# Substitutions in an antibody Fv against a MerR family regulator

The target is a MerR family transcriptional regulator from an Actinomycetes bacterium.

Target sequence: MIENHIRTLLDAPEAGEGAPTLAHIEEMLTAGYARAMAIEGEQWRLQRRIVDIALRLADEYNELQARELRKLARELRAVEEDLVGIRALIRSLRARANEARAA

Starting Fv, numbered sequentially along each chain: VH: QVQLVQSGGEVKKPGASVKVSCKASGYNITVYLTSWVRQAPGQGLEWMGWIFKGFNRTKYAQKVQGRVSMTIDTHTSTANMELRSLRSDDTAVYYCAKDDDYDGSPNPPGAIDVWGQGTTVTVSS VL: DVVMTQSPLSLPVTLGQPASISCRSSQSLLDSNGDNNLSWFQQRPGQSPRRLIYKVSNRASGVPDRFSGSGSGTDFTLKISRVEAEDVGVYYCMQGTHEPFTFGGGTKVEIK

Co-folded model of the target and the binder:
Amino acid sequence: MIENHIRTLLDAPEAGEGAPTLAHIEEMLTAGYARAMAIEGEQWRLQRRIVDIALRLADEYNELQARELRKLARELRAVEEDLVGIRALIRSLRARANEARAA
Amino acid sequence: QVQLVQSGGEVKKPGASVKVSCKASGYNITVYLTSWVRQAPGQGLEWMGWIFKGFNRTKYAQKVQGRVSMTIDTHTSTANMELRSLRSDDTAVYYCAKDDDYDGSPNPPGAIDVWGQGTTVTVSS
Amino acid sequence: DVVMTQSPLSLPVTLGQPASISCRSSQSLLDSNGDNNLSWFQQRPGQSPRRLIYKVSNRASGVPDRFSGSGSGTDFTLKISRVEAEDVGVYYCMQGTHEPFTFGGGTKVEIK
């Protein structure tokens, strides 16, 4: 997962020979934003499906659809946590880039 | 070194369009917001909007909504702003700027950092 | 829109003396992350703006330590501890919490 690659970069020294270059930090920012966009797409798709199934259940109860709704709700919660996580990593990468420019 | 170099000044008639370009160097233009701000002669600063290429996202100030388009050319590291249907009150110096605080959230804070040198646009009949 | 009110509009100062510029917002600038997104810019005659301070009190790289910022919520201050000749220009505050982002009207600093 790109999240682990970002965490590995953030664990590297802030300065000196082992520190990531500004170019490398910006490559990780590119990947982080692409990941965040993918997670946002997943969130939107889950939200649409949840609404669709909820409307069908309101018209006529169906046990199989009720189970699917519960599964999708858990998936949506997990996706929302992932979105919070990647945004926090992006903020940390930007802080690292700013320090690299100031050095 | 972070630097933004803008296209040269222009004189336009009312109803025309203008395109201001802004070449970025010293950073990856796709991972930062580019903001546009203008300054009418002898007046203060007015925010026009921002573009973020990494998310294909733009936001325009309501005052210019419908008349403005902002794009990023990643190959040339160049931001472009086009303002259409020009009026005399669009006479201003137009600045591009790098924004410093965006994490992909829908409502990023404004954190303008480095400014271009400005492009004077004069709209007169 | 958030109105940013600067005072004074004109600030004649004596070299070597302190200067203080006030910026007041019509709404709190505190965002959901706990940051007040208030910046200060200097525009020297004939130049583009230059960032001095971001998030109230953080000096931008290369800005002399005679510049400091303070405040919270709706009231913010830029201080120059000892004014130098190169400090002549117009100073703007900007709020970056609420779209559309807005600037103060500017404070012209000049040497008496």
């Amino acid at each position: 997962m790109i999240e682990n690659h970002i965490r590995t970069l953030l664990d590297a020294p802030e300065a000196g020979e082992g520190a990531p270059t500004l170019a490398h930090i910006e490559e990780m920012l590119t990947a982080g934003y692409a990941r965040a966009m993918a997670i946002e797409g997943e969130q939107w798709r889950l939200q649409r499906r949840i609404v669709d199934i909820a409307l069908r259940l309101a018209d006529e109860y169906n046990e199989l659809q009720a189970r699917e709704l519960r599964k999708l709700a858990r998936e949506l919660r997990a996706v929302e946590e992932d979105l919070v996580g990647i945004r926090a990593l992006i903020r940390s990468l930007r802080a690292r880039a700013n320090e690299a420019r100031a050095a | 070194q972070v630097q933004l170099v803008q296209s040269g000044g222009e004189v336009k008639k009312p109803g025309a369009s203008v395109k201001v370009s802004c070449k970025a160097s010293g950073y990856n233009i796709t991972v930062y917001l580019t903001s546009w701000v203008r300054q009418a002669p002898g007046q203060g600063l007015e925010w026009m909007g921002w573009i973020f290429k990494g998310f294909n996202r733009t936001k325009y100030a309501q005052k210019v909504q419908g008349r403005v388009s902002m794009t990023i050319d990643t190959h040339t590291s160049t931001a472009n702003m086009e303002l259409r249907s020009l009026r005399s009150d669009d006479t201003a110096v137009y600045y591009c700027a790098k924004d410093d605080d965006y994490d992909g959230s829908p409502n990023p804070p404004g954190a303008i950092d480095v400014w271009g040198q400005g492009t004077t646009v004069t709209v007169s009949s | 829109d958030v109105v940013m009110t600067q005072s004074p509009l004109s600030l004649p100062v004596t070299l070597g003396q302190p200067a203080s510029i006030s910026c007041r917002s019509s709404q709190s600038l505190l965002d959901s992350n706990g940051d007040n997104n208030l910046s200060w810019f200097q525009q020297r005659p004939g130049q583009s703006p230059r960032r001095l301070i971001y998030k109230v009190s953080n000096r931008a790289s290369g800005v002399p330590d005679r510049f400091s910022g303070s405040g919270s919520g709706t009231d913010f201050t830029l201080k120059i501890s000892r004014v130098e000749a190169e400090d002549v220009g117009v100073y703007y505050c900007m709020q970056g919490t609420h779209e559309p982002f807005t600037f103060g009207g500017g404070t012209k600093v000049e040497i008496k």

All structures and binding outcomes here are computed predictions, not measurements.

## Round 1: heavy-chain Tyr32 to arginine, Phe55 to leucine

Tyr32 hydrogen-bonds to target Glu26 and Arg101; Phe55 lies against target Tyr33, Ala36, Met37 and Glu40. Are these substitutions expected to increase affinity?

Prediction: No; a decrease is expected. No reliable pose emerges. Arginine may be repelled by target Arg94 and Arg101, but either substitution could be responsible.

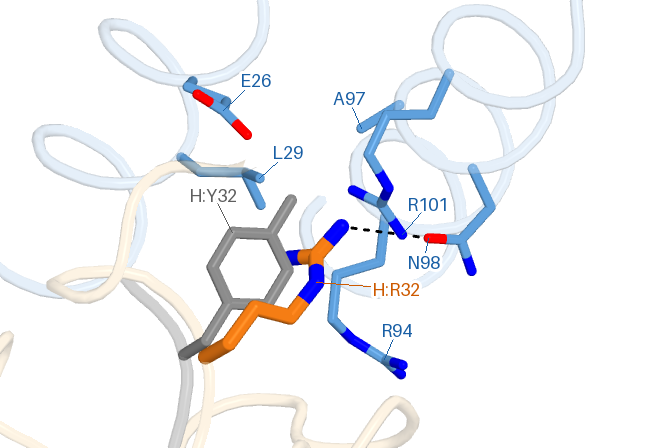
Arginine (orange) in place of heavy-chain Tyr32 (gray), with target residues (blue) including Glu26, Arg94 and Arg101. Each close-up shows one of several predicted models, with close polar atoms joined by dashes; the description keeps to bonds found in a majority of the models.

## Round 2: heavy-chain Phe52 to valine, light-chain Ser61 to phenylalanine

Phe52 rests against target Tyr33, while Ser61 grazes target Ala102. Is this pair neutral for binding?

Prediction: No, it is modelled as detrimental. The Fv cannot be placed with confidence. Valine may be too short to reach Tyr33, though its effect is not isolated.

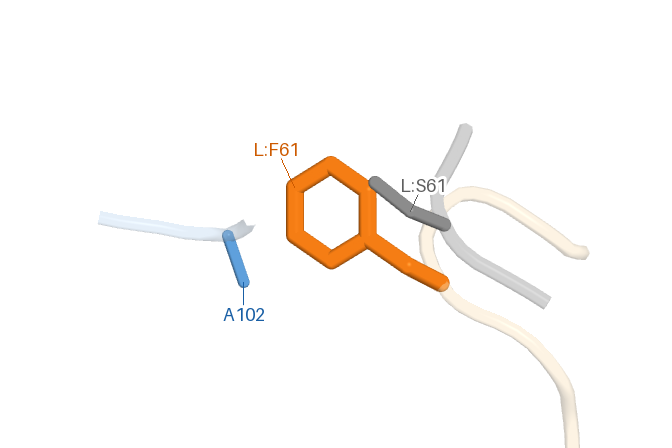
Phenylalanine in place of light-chain Ser61, with target Ala102.

## Round 3: heavy-chain Gly54 to methionine

Gly54 only brushes target Met37. True or false: methionine in place of Gly54 would boost affinity.

Prediction: True, predicted affinity rises greatly, and this becomes the parent sequence. Met54 settles against target Thr30, Tyr33 and Ala34. Covering this largely nonpolar helix surface probably outweighs the contacts lost between heavy-chain Phe55 and target Ala36, and between heavy-chain Tyr102 and target Tyr33.

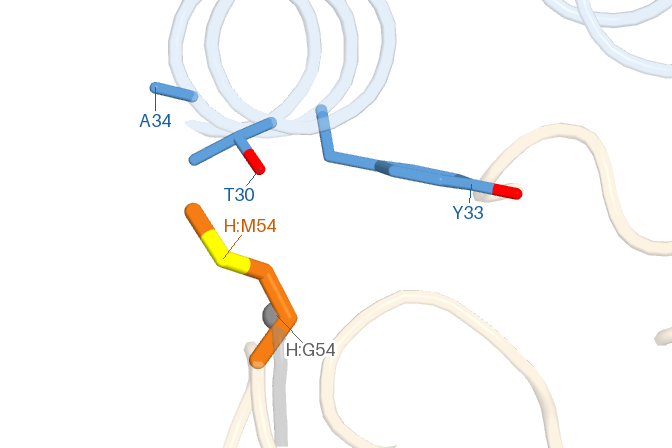
Methionine in place of heavy-chain Gly54, with target Thr30, Tyr33 and Ala34.

## Round 4: heavy-chain Met54 to leucine, Asp101 to glycine

Met54 covers target Thr30, Tyr33 and Ala34; Asp101 skims target Arg94. Are these substitutions expected to increase affinity?

Prediction: No; a decrease is expected. Leu54 misses Ala34, and heavy-chain Val31 and Arg57 lose their respective bonds to target Arg94 and Glu40. Branched leucine may fit less well, or glycine may loosen its loop.

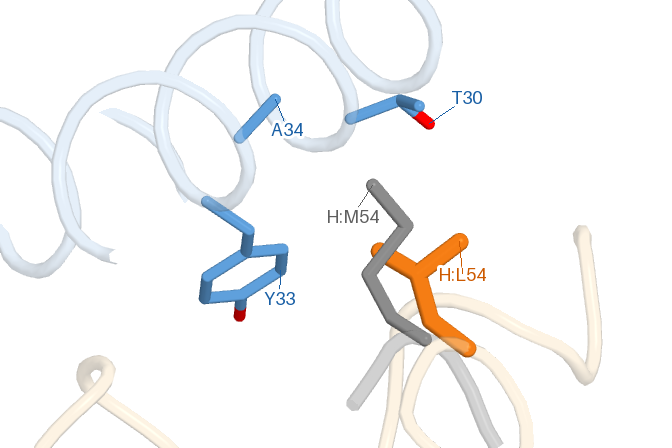
Leucine in place of heavy-chain Met54, with target Thr30, Tyr33 and Ala34.

## Round 5: heavy-chain Ser105 to aspartate

Ser105 sits against target Arg87. Is aspartate in its place neutral for binding?

Prediction: Yes, it is modelled as roughly neutral, so the parent sequence stays. Despite its opposite charge, Asp105 hardly reaches Arg87 and forms no salt bridge, which may explain the lack of gain.

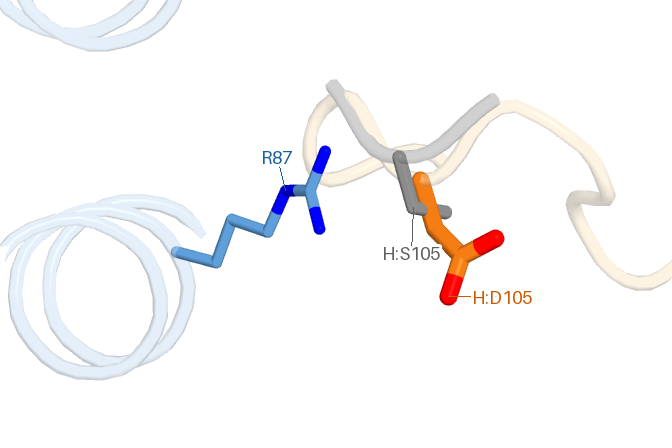
Aspartate in place of heavy-chain Ser105, with target Arg87.

## Round 6: light-chain Asn33 to aspartate

Asn33 has no lasting contact with the target. True or false: aspartate here would boost affinity.

Prediction: False; computed affinity stays about level, and the substitution is dropped. Asp33 just grazes target Arg91, probably too loosely for the charges to matter.

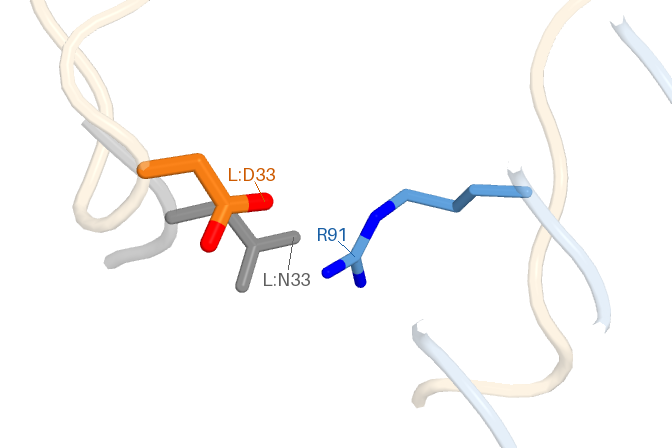
Aspartate in place of light-chain Asn33, with target Arg91.

## Round 7: heavy-chain Asp99 to arginine

Asp99 shares a backbone hydrogen bond with target Arg94. Is arginine in place of Asp99 expected to increase affinity?

Prediction: No; a decrease is expected. Arg99 holds no stable target contact. The likely costs are the lost bond and a positive charge near an arginine-rich helix.

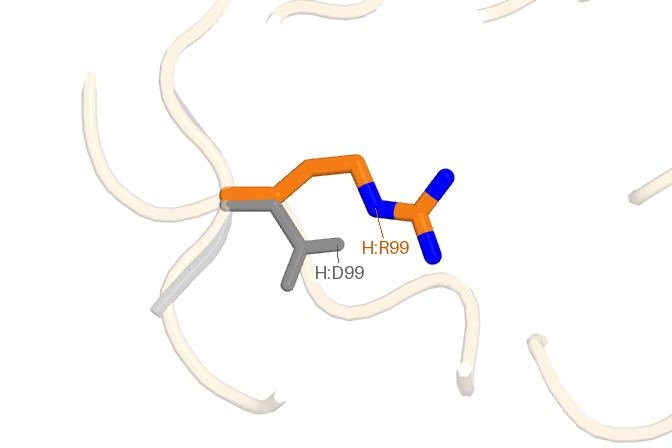
Arginine in place of heavy-chain Asp99, with no target residue close enough to draw.

## Round 8: heavy-chain Tyr32 to glutamine, Arg57 to lysine

Tyr32 hydrogen-bonds to target Glu26 and Arg101 and leans on target Arg94; Arg57 forms a salt bridge with target Glu40. Is this pair neutral for binding?

Prediction: No, it is modelled as beneficial, and both substitutions enter the parent sequence. Gln32 hydrogen-bonds to Arg94, while Lys57 makes no persistent contact. A slim, neutral amide may suit Arg94, but the contacts do not fully explain the gain, and neither substitution is tested alone.

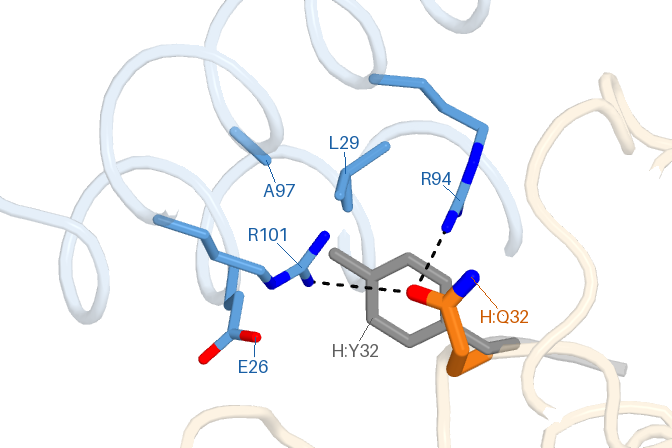
Glutamine in place of heavy-chain Tyr32, with target residues including Glu26, Arg94 and Arg101.

## Round 9: heavy-chain Phe52 to leucine

Phe52 presses against target Tyr33. True or false: leucine in place of Phe52 would boost affinity.

Prediction: False; predicted affinity falls sharply. No dependable pose is found. Since leucine is also hydrophobic, this lone substitution suggests that the size and flat shape of the phenyl ring matter.

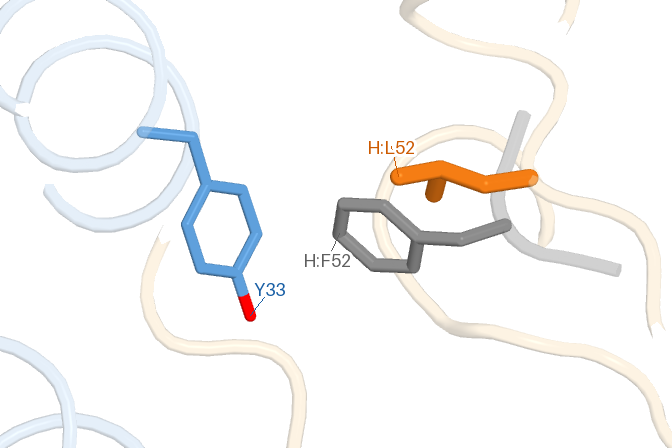
Leucine in place of heavy-chain Phe52, with target Tyr33.

## Round 10: heavy-chain Phe52 to valine, Asp99 to serine

Phe52 meets target Tyr33, and Asp99 now only brushes target Arg94. Are these substitutions expected to increase affinity?

Prediction: No; a large decrease is expected. The pose is uncertain. Losing the ring could suffice, as in round 9, although serine may contribute.

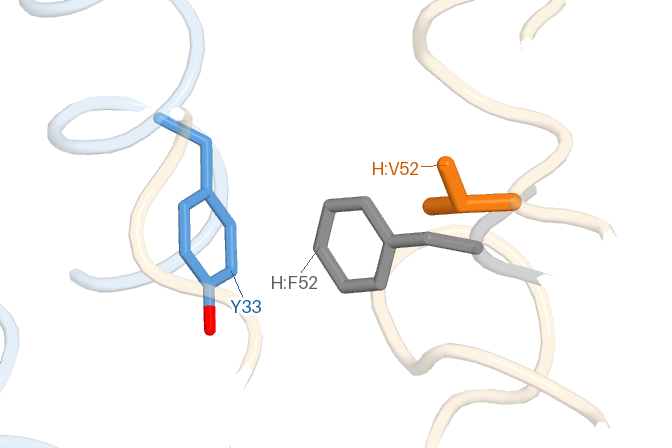
Valine in place of heavy-chain Phe52, with target Tyr33.

## Round 11: heavy-chain Val31 to leucine, Phe55 to methionine

Val31 touches target Thr30 and Tyr33, and its backbone hydrogen-bonds to target Arg94; Phe55 touches target Tyr33 and Met37. Is this pair neutral for binding?

Prediction: No, it is computed to be beneficial, and both join the parent sequence. Leu31 keeps Tyr33 and Arg94 while trading Thr30 for target Glu26 and Leu29; Met55 adds target Ala36. Heavy-chain Lys57 gains a salt bridge to target Glu40 but nears like-charged target Arg87, and heavy-chain Asn28 leaves Glu26. Longer leucine and flexible methionine may together follow the helix more closely.

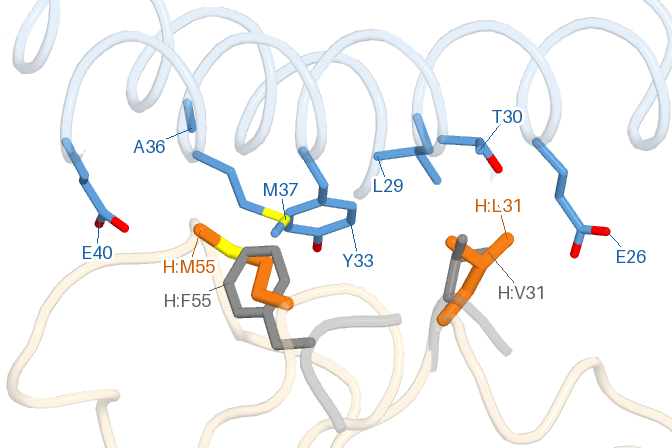
Leucine and methionine in place of heavy-chain Val31 and Phe55, with target residues including Leu29, Tyr33, Ala36 and Met37.

## Round 12: heavy-chain Phe52 to methionine, Gly104 to aspartate

Phe52 contacts target Tyr33, and the Gly104 backbone hydrogen-bonds to target Arg87. True or false: this pair would boost affinity.

Prediction: False; modelled affinity drops steeply. Both contacts survive, but Asp104 lies near target Glu40, and heavy-chain Asp103 and Ser105 lose their packing against Arg87. Repulsion between the acids, the missing ring, or both may be responsible.

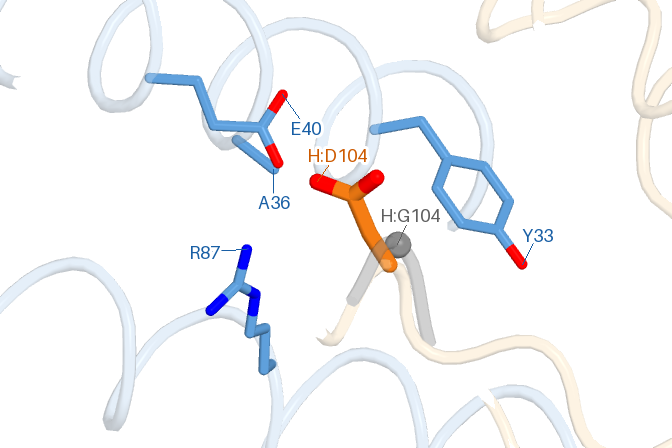
Aspartate in place of heavy-chain Gly104, with target Tyr33, Ala36, Glu40 and Arg87.

## Round 13: heavy-chain Phe52 and Lys57 to tyrosine

Phe52 adjoins target Tyr33; Lys57 pairs with target Glu40, close to target Arg87. Are tyrosines in their place expected to increase affinity?

Prediction: No; a large decrease is expected. Without a trustworthy pose, explanations are tentative: the added hydroxyl may crowd position 52, and Tyr57 cannot form the salt bridge.

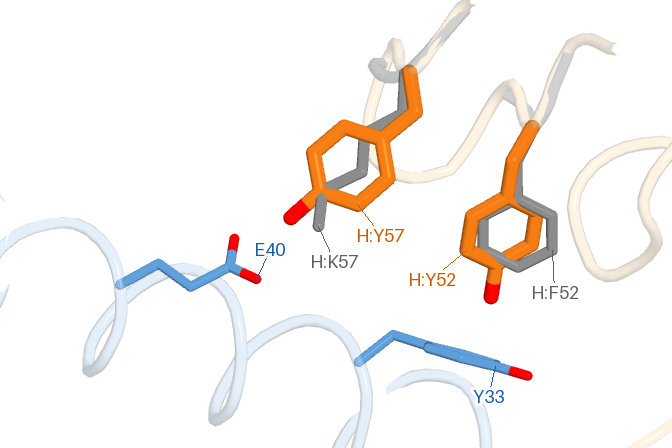
Tyrosines in place of heavy-chain Phe52 and Lys57, overlaid on the parent's pose, with target Tyr33 and Glu40.

## Round 14: heavy-chain Gly26 to phenylalanine

Gly26 makes no consistent target contact. Is phenylalanine in its place neutral for binding?

Prediction: Yes, it is predicted to be about neutral, and it is not kept. Phe26 also finds no steady partner, so its ring probably adds nothing to the interface.

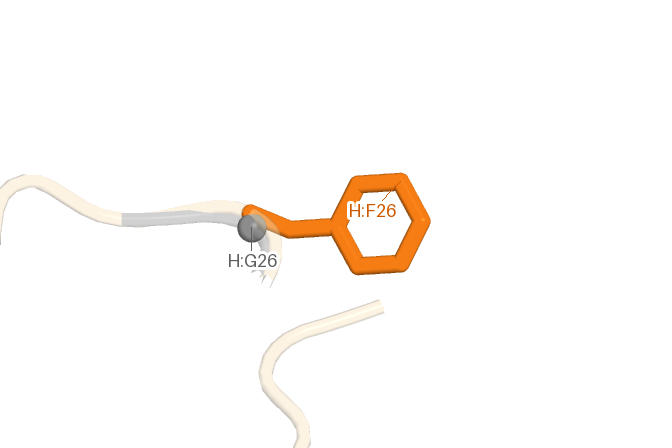
Phenylalanine in place of heavy-chain Gly26, with no target residue near enough to show.

## Round 15: heavy-chain Phe52 to methionine, Asp100 to tyrosine

Phe52 rests on target Tyr33; Asp100 makes a backbone hydrogen bond with target Arg94. True or false: this pair would boost affinity.

Prediction: False; computed affinity is far lower. Met52 still meets Tyr33, but Tyr100 loses the hydrogen bond and merely skims target Arg94 and Asn98. That loss may compound the removal of the phenyl ring.

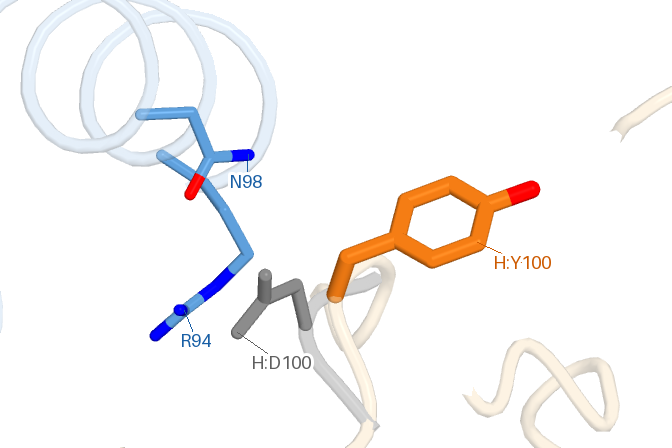
Tyrosine in place of heavy-chain Asp100, with target Arg94 and Asn98.

## Round 16: heavy-chain Phe52 to tryptophan, Asp100 to valine

Phe52 and Asp100 again engage target Tyr33 and Arg94, respectively. Are these substitutions expected to increase affinity?

Prediction: No; a large decrease is expected. No well-defined complex emerges. Tryptophan may be too bulky, and valine removes a negative charge near the target's arginines; their effects cannot be separated.

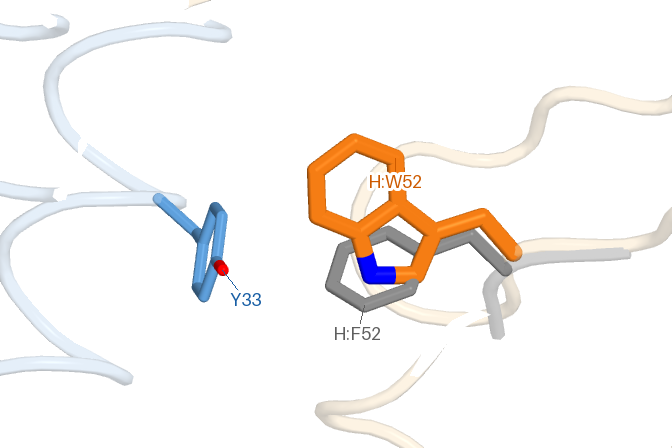
Tryptophan in place of heavy-chain Phe52, overlaid on the parent's pose, with target Tyr33.

## What the predictions favor

The best design comes from round 11 and is predicted to bind far better than the start. It carries heavy-chain Leu31, Gln32, Met54, Met55 and Lys57.

Final sequence: VH: QVQLVQSGGEVKKPGASVKVSCKASGYNITLQLTSWVRQAPGQGLEWMGWIFKMMNKTKYAQKVQGRVSMTIDTHTSTANMELRSLRSDDTAVYYCAKDDDYDGSPNPPGAIDVWGQGTTVTVSS VL: DVVMTQSPLSLPVTLGQPASISCRSSQSLLDSNGDNNLSWFQQRPGQSPRRLIYKVSNRASGVPDRFSGSGSGTDFTLKISRVEAEDVGVYYCMQGTHEPFTFGGGTKVEIK

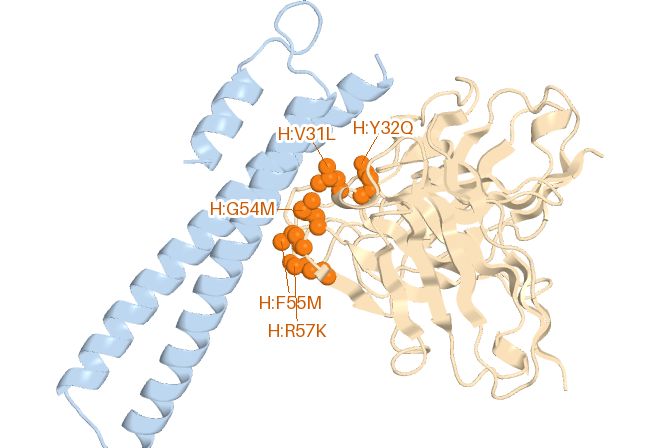
The final complex, with the target pale blue, the binder pale orange and side chains that differ from the start as orange spheres.

The predictions favor nonpolar heavy-chain side chains around target Tyr33. Position 52 calls for phenylalanine: every variant replacing it fares worse, although only leucine is tested alone. Methionine at 54 gives the one large, isolated gain. Leu31 and Met55 help as a pair, as do Gln32 and Lys57.

The target's charged residues favor polar partners. Target Arg94 hydrogen-bonds to heavy-chain Gln32 and the backbone at 31 and 100, and target Arg87 to heavy-chain Gly104. Heavy-chain Asp103 and Lys57 form salt bridges with target Arg91 and Glu40, respectively.

Added acids or rings that scarcely reach the target bring no predicted benefit. In the heavy chain, the predictions argue against replacing Phe52 or putting arginine at 99. Less certainly, since these come only in pairs, they also disfavor arginine at 32, leucine at 54, aspartate at 104 and replacing Asp100.